# Shaping a nanobody against a spore coat protein

The surface this nanobody came to cover was mostly helical, mixing greasy side chains with lysines and polar amides and running into a short C-terminal tail. It belonged to a spore coat protein F-like sequence from *Heliophilum fasciatum*. All structures and binding effects described here were computed, and none was measured.

Target sequence: MMLTLAPHETLELHELLRSEVLTAKKLKATIPMIQDPDLKTATTNCLNARMRKINDIQQFCQSTGMLQ

Starting nanobody (VHH): EVQLVESGGGLVQPGGSLRLSCAASGRTSSINRLGWFRQAPGKGRELVASIMTIGDLEYYPDSVEGRFTISRDNAKRMVYLQMNSLRAEDTAVYYCAAQGRGSSGDEFNYWGQGTQVTVSS

This is the structural model for those sequences.
């Protein structure tokens, strides 16, 4: 059975993926400027969680052929 | 089918630097992540750097953070690992790896043959 998405679901997944990538880039740029070690650790953990989410979304999109 | 070929391994003194290269060929357009793993004798294979092809987002474990840098040249289909401030414990066979079509979860499913890096005085 082939996975299929409605057109609006495809657009929303594209927008989600783009938004998550932009957020991850902002976090990466911010982390070296953080001096409070507890905040730096928390922000780094947030970045790592977002990168895992991006990978999951990208793998889903490839399984449906959306990014090809 | 993705083929990966590493180069640049060798013998280096502690505190020295090496740059590893990985040439990718085949169906490279479906690659989601590229990475470098290492395996020391008697140990498991460990990830030392990865890069997501969307956004070029890098990841490093604490053991190499600040010392190793992954990069890629998409036009040349090359992936690099710049290793600085090398230590004896970095001695290992280094593998280039890719996650692409046919992978499951967060697994890398294409692997190179490995290149030996030895850090010794």
């Amino acid at each position: 059975m082939m996975l299929t998405l409605a057109p609006h679901e495809t657009l929303e997944l594209h927008e989600l993926l783009r938004s998550e990538v932009l957020t991850a880039k902002k976090l990466k740029a911010t982390i070296p400027m953080i001096q409070d070690p507890d905040l730096k650790t928390a922000t780094t953990n947030c970045l790592n969680a977002r990168m895992r989410k991006i990978n999951d979304i990208q793998q889903f999109c490839q399984s449906t052929g959306m990014l090809q | 089918e993705v083929q990966l070929v590493e180069s640049g391994g060798g013998l280096v003194q502690p505190g020295g630097s090496l740059r590893l290269s990985c040439a990718a060929s085949g169906r490279t357009s479906s690659i989601n992540r590229l990475g470098w793993f290492r395996q020391a004798p008697g140990k498991g294979r460990e990830l030392v750097a990865s890069i997501m092809t969307i956004g070029d987002l890098e990841y490093y474990p604490d053991s190499v953070e600040g010392r190793f840098t992954i990069s890629r040249d998409n036009a040349k289909r090359m992936v690099y690992l710049q290793m600085n401030s090398l230590r004896a414990e970095d001695t290992a066979v280094y593998y280039c790896a890719a996650q692409g079509r046919g992978s499951s979860g967060d697994e890398f499913n294409y692997w190179g043959q490995g290149t030996q890096v030895t850090v010794s005085s």

Residues are numbered sequentially along each chain, not by an antibody scheme. Each variant was built on and compared with the baseline, the best design up to that point.

## 1. p.Gly105Ser

Giving CDR3 residue 105 a small polar side chain was computed to be unfavorable. Neither the starting nanobody nor this variant could be placed reliably on the target, so there were no contacts to explain the difference.

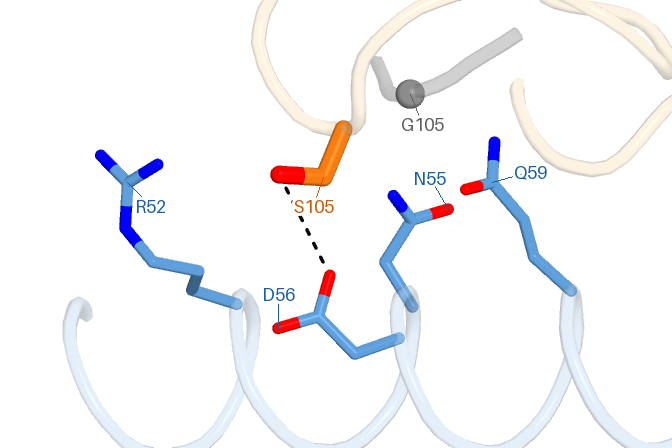
Binder p.Gly105Ser near target Arg52, Asn55 and Asp56, with old side chains gray, new ones orange and target residues blue in all close-ups. Dashes in these pictures mark polar contacts in a single prediction; the text goes by what most predictions agree on, which may be fewer bonds.

## 2. p.Arg33Ser

This CDR1 mutation brought a predicted gain and became the baseline. The nanobody now had a credible position on the target, although Ser33 itself made no consistent contact. Removing a long, charged side chain may have cleared an obstacle to docking.

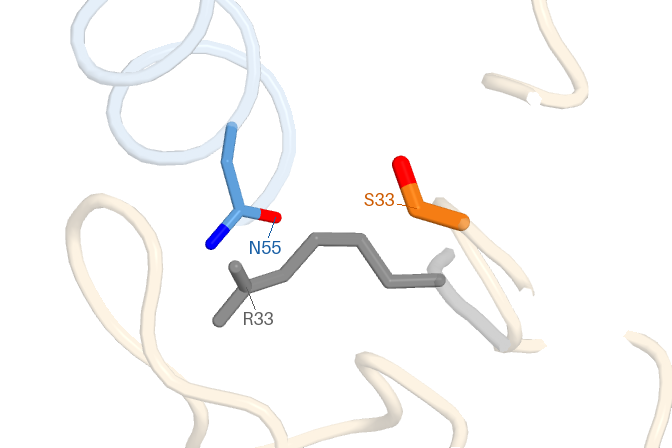
Binder p.Arg33Ser beside target Asn55.

## 3. p.Ser104Asp

The predicted effect of this CDR3 mutation was strongly negative. Ser104 had only grazed target Asn55 and Asp56, yet with aspartate the docking became uncertain. Repulsion from Asp56 may have contributed, but a disturbed loop shape was also possible.

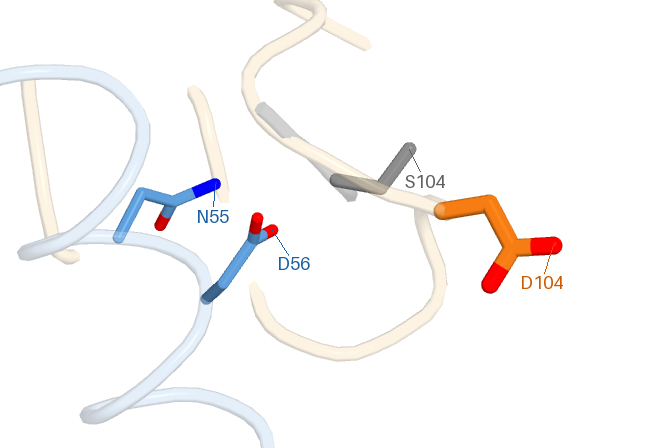
Binder p.Ser104Asp, overlaid on the earlier pose, with target Asn55 and Asp56.

## 4. p.Gly105Asp

Aspartate at CDR3 position 105 produced a large predicted loss. Gly105 had hydrogen-bonded through its backbone to target Asn55 and Asp56, whereas the variant had no dependable placement. Since neutral serine had also fared poorly, the loop probably needed glycine's small size or backbone freedom.

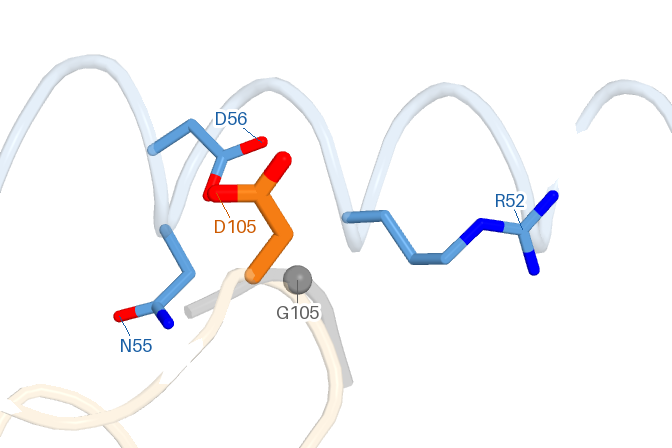
Binder p.Gly105Asp, overlaid on the earlier pose, with target Arg52, Asn55 and Asp56.

## 5. p.Ser103Asp/p.Gly105Pro

Together, these CDR3 mutations were computed to be highly unfavorable. Ser103 had hydrogen-bonded to target Asn55 and Gln59, and the Gly105 backbone to Asn55 and Asp56, but no convincing complex remained. Aspartate cannot donate a hydrogen bond as serine does, and proline lacks a backbone NH, so either could have been responsible.

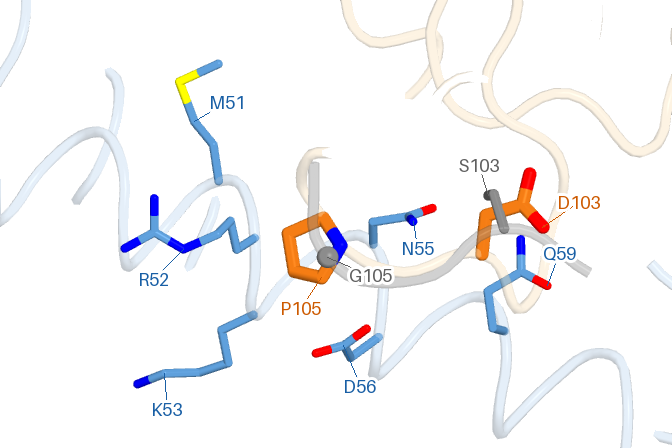
Binder p.Ser103Asp/p.Gly105Pro, overlaid on the earlier pose, with target residues including Asn55, Asp56 and Gln59.

## 6. p.Met52Leu/p.Gly105Asp

Pairing a CDR2 leucine with the CDR3 aspartate gave a large predicted loss. Binder Met52 had rested against target Met51 and Ile54, while Gly105 had supplied its backbone hydrogen bonds. The docking became unreliable, as it had with p.Gly105Asp alone, so little could be learned about the leucine.

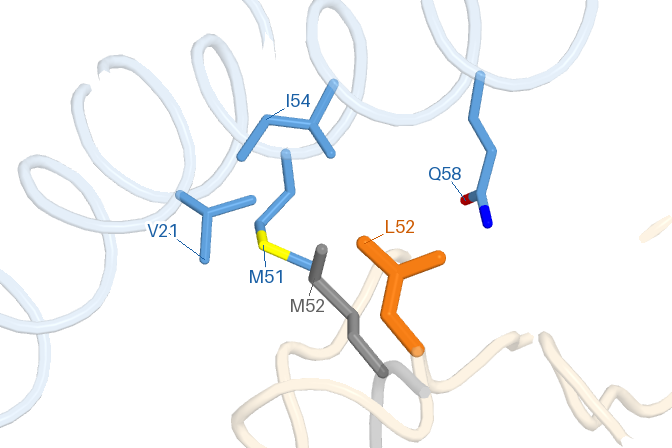
Binder p.Met52Leu with target Val21, Met51, Ile54 and Gln58.

## 7. p.Ser104Asn

Asparagine at CDR3 position 104 had a sharply negative predicted effect. Serine's light touch on target Asn55 and Asp56 again gave way to an uncertain placement. Asparagine is neutral, so charge could not explain both results here. Its shape, shared with aspartate, may have suited the loop poorly.

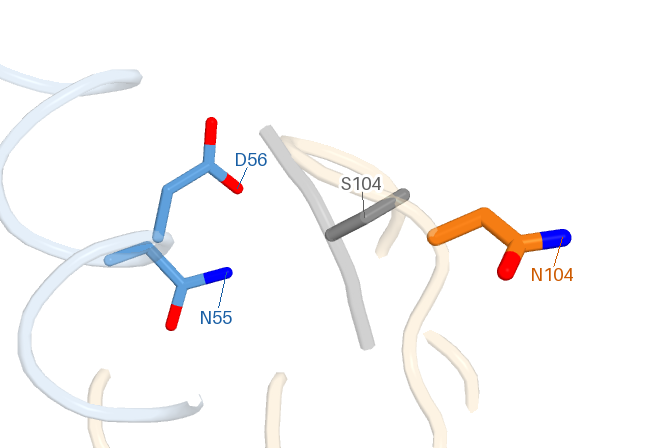
Binder p.Ser104Asn, overlaid on the earlier pose, with target Asn55 and Asp56.

## 8. p.Gln99His

This mutation near the start of CDR3 was computed to be very unfavorable. Gln99 had merely brushed target Asn55, and the histidine variant found no clear docking position. A rigid ring may have fitted worse than an amide, though so faint a contact explained little.

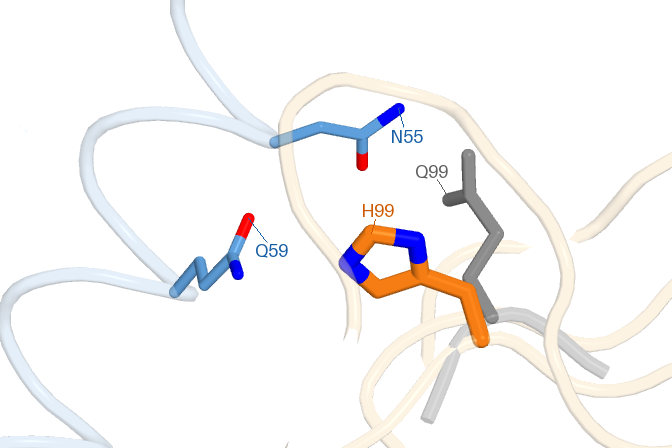
Binder p.Gln99His with target Asn55 and Gln59.

## 9. p.Met52Leu/p.Asp106Asn

A large predicted loss followed these mutations in CDR2 and CDR3. Binder Met52 had lain against target Met51 and Ile54, and binder Asp106 had formed a salt bridge with target Arg52. The variant could not be placed with confidence. Neutralizing that salt bridge was a plausible cause, but p.Asp106Asn was never tried alone.

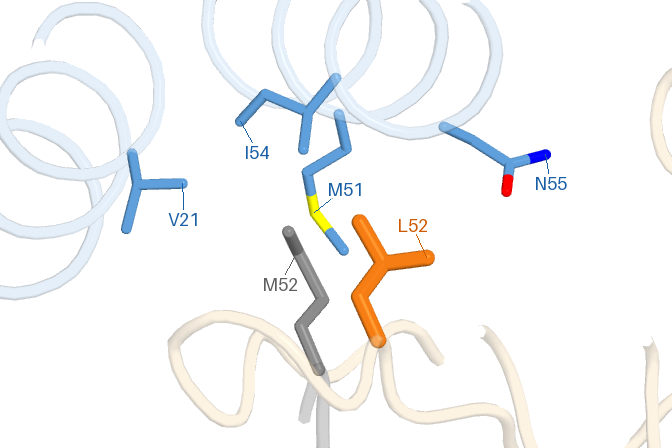
Binder p.Met52Leu with target Val21, Met51, Ile54 and Asn55.

## 10. p.Gly102Leu/p.Ser103Arg

The predicted effect of enlarging these CDR3 neighbors was strongly negative. The Gly102 backbone had hydrogen-bonded to target Gln59, and Ser103 to Asn55 and Gln59. No trustworthy arrangement survived, perhaps because one or both large side chains crowded a loop lying close to the helix.

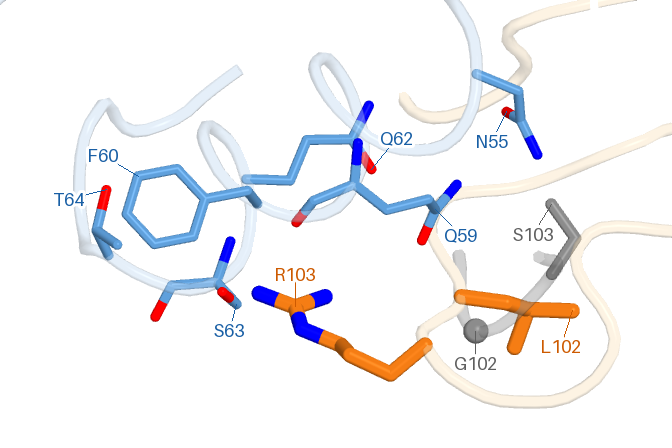
Binder p.Gly102Leu/p.Ser103Arg, overlaid on the earlier pose, with target residues including Asn55, Gln59 and Gln62.

## 11. p.Leu57Val/p.Ser104Tyr

This CDR2 and CDR3 pair was computed to be favorable and became the baseline. Val57 kept leucine's contacts with target Ala24, Lys25 and Lys28 but no longer reached Met51. Tyr104 lay against target Asp56 and Gln59, offering a broad ring where serine had hardly touched.

Elsewhere, binder Tyr59 settled against target Thr44 and Asn48, and framework Asp62 hydrogen-bonded to target Thr41. Hydrogen bonds from binder Gly55 to target Lys25, and from binder Ser103 to target Asn55 and Gln59, were lost. The whole interface seemed to have shifted, and neither mutation could be credited alone.

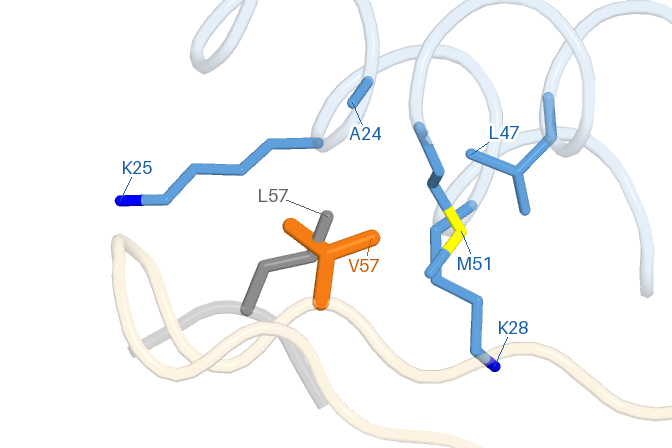
Binder p.Leu57Val with target Ala24, Lys25, Lys28 and Met51.

## 12. p.Gln99Asn/p.Glu107Trp

These two CDR3 mutations delivered a large predicted gain and were carried forward. Glu107 had made no lasting contact, whereas Trp107 spread across target Asn48, Met51, Arg52 and Asn55 and hydrogen-bonded to Asn55. An indole suits such a patch, with a flat face for methionine and arginine and an NH for an amide. The shorter Asn99 also sat more firmly against Asn55 than glutamine had.

New hydrogen bonds joined binder Ser30, Ser33 and Glu58 to target Gln62, Asn55 and Lys28, respectively. Binder Asn32 and the Ser103 backbone lost bonds to target Asn55, and binder Ile54 left target Leu17. The two mutations' shares of the gain remained unresolved.

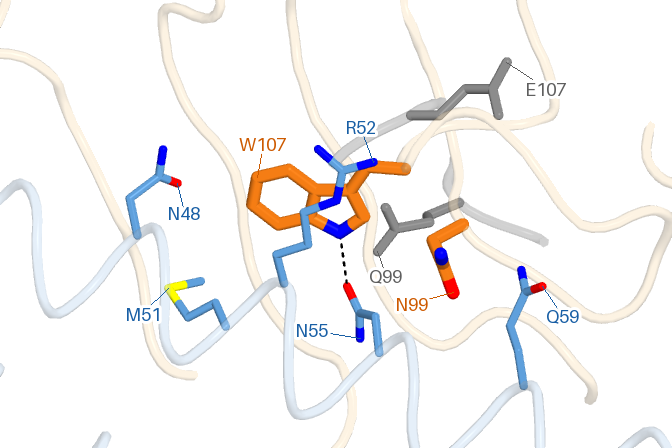
Binder p.Gln99Asn/p.Glu107Trp with target Asn48, Met51, Arg52, Asn55 and Gln59.

## 13. p.Met52Leu/p.Thr53Leu

The predicted effect of two CDR2 leucines was positive, and both joined the baseline. Binder Leu52 kept methionine's contact with target Ile54 but lost Met51, while position 53 made no steady contact before or after. In CDR3, Arg101 gained a backbone hydrogen bond to target Gln62.

The local contacts did not explain the gain. Still, leucine was tolerated at 52 here, suggesting that its earlier partner mutations had caused those losses.

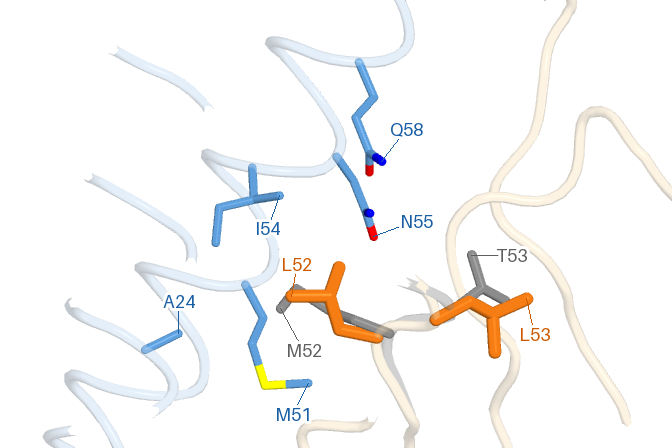
Binder p.Met52Leu/p.Thr53Leu with target residues including Met51, Ile54 and Gln58.

## 14. p.Ser29Asn/p.Gly100Pro

This CDR1 and CDR3 combination was computed to be highly unfavorable. Ser29 had hydrogen-bonded to target Gln68, and the Gly100 backbone to target Gln59, but the variant's placement was doubtful. Proline, which restricts the backbone and removes its NH, was the likelier cause, although the asparagine could not be ruled out.

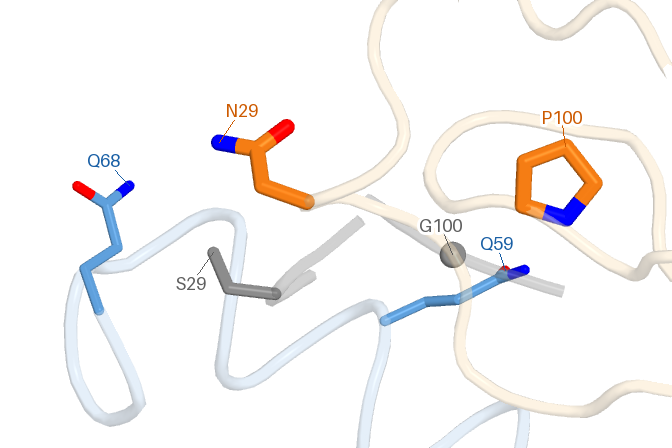
Binder p.Ser29Asn/p.Gly100Pro with target Gln59 and Gln68.

## 15. p.Glu58Lys

The predicted effect of this CDR2 charge reversal was roughly neutral, and the baseline kept Glu58. Both residues hydrogen-bonded to target Lys28 through the backbone, which probably explained why the side chain mattered so little.

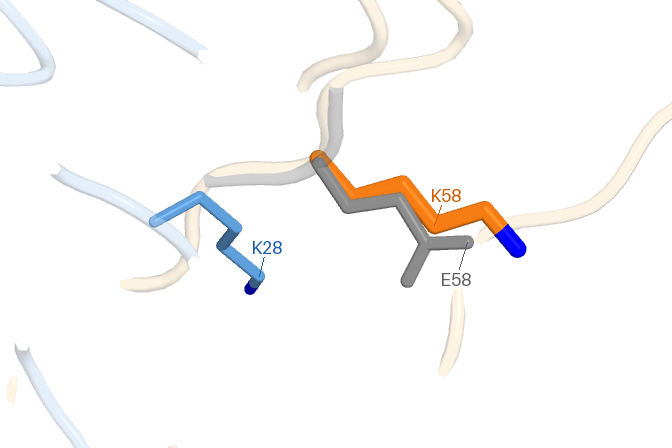
Binder p.Glu58Lys beside target Lys28.

## 16. p.Trp107Asp

Putting aspartate at CDR3 position 107 caused a large predicted loss. Tryptophan's contacts with target Asn48, Met51, Arg52 and Asn55 vanished, and aspartate, like the original glutamate, made no stable contact despite the nearby arginine.

Binder Val57 and Glu58 also let go of target Lys28, and binder Asn99 lost its packing against target Gln59, though binder Leu52 picked up target Met51. This single mutation supported a role for tryptophan as an anchor for the wider interface.

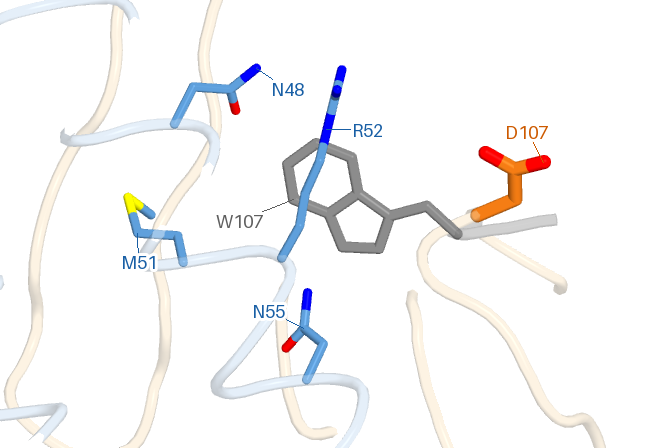
Binder p.Trp107Asp with target Asn48, Met51, Arg52 and Asn55.

## What the target wants from a binder

The best design was variant 13, carrying p.Arg33Ser/p.Met52Leu/p.Thr53Leu/p.Leu57Val/p.Gln99Asn/p.Ser104Tyr/p.Glu107Trp. It had a confidently modelled interface and a large predicted gain over the start.

Final nanobody: EVQLVESGGGLVQPGGSLRLSCAASGRTSSINSLGWFRQAPGKGRELVASILLIGDVEYYPDSVEGRFTISRDNAKRMVYLQMNSLRAEDTAVYYCAANGRGSYGDWFNYWGQGTQVTVSS

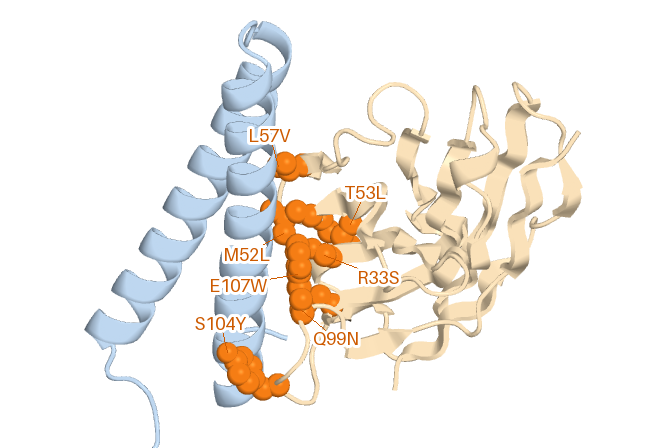
The final complex, with the target pale blue, the binder pale orange and side chains that differ from the start as orange spheres.

The predictions favored aromatic cover for the target helix running from Thr44 to Asn55. Binder Trp107 lay across target Asn48, Met51, Arg52 and Asn55, with binder Tyr59 on target Thr44, Asn48 and Met51. Compact hydrophobic residues suited CDR2, where binder Leu52 met target Ile54, binder Ile54 met target Val21, and binder Val57 met target Lys25 and Lys28.

The target's amides favored small polar side chains and accessible backbone. Binder Ser33 bonded to target Asn55, binder Asn99 and Gly100 to target Gln59, and binder Ser30, Asn32 and Arg101 to target Gln62. At the edges, binder Ser29 and Asp62 reached target Gln68 and Thr41, while binder position 58 accepted either charge.

On the binder, the predictions argued against arginine at 33, histidine at 99, aspartate or asparagine at 104, an acid at 107, and replacing Gly105. More tentatively, since these were tried only in pairs, they favored keeping Asp106 and avoiding proline at 100 or bulk at 102 and 103.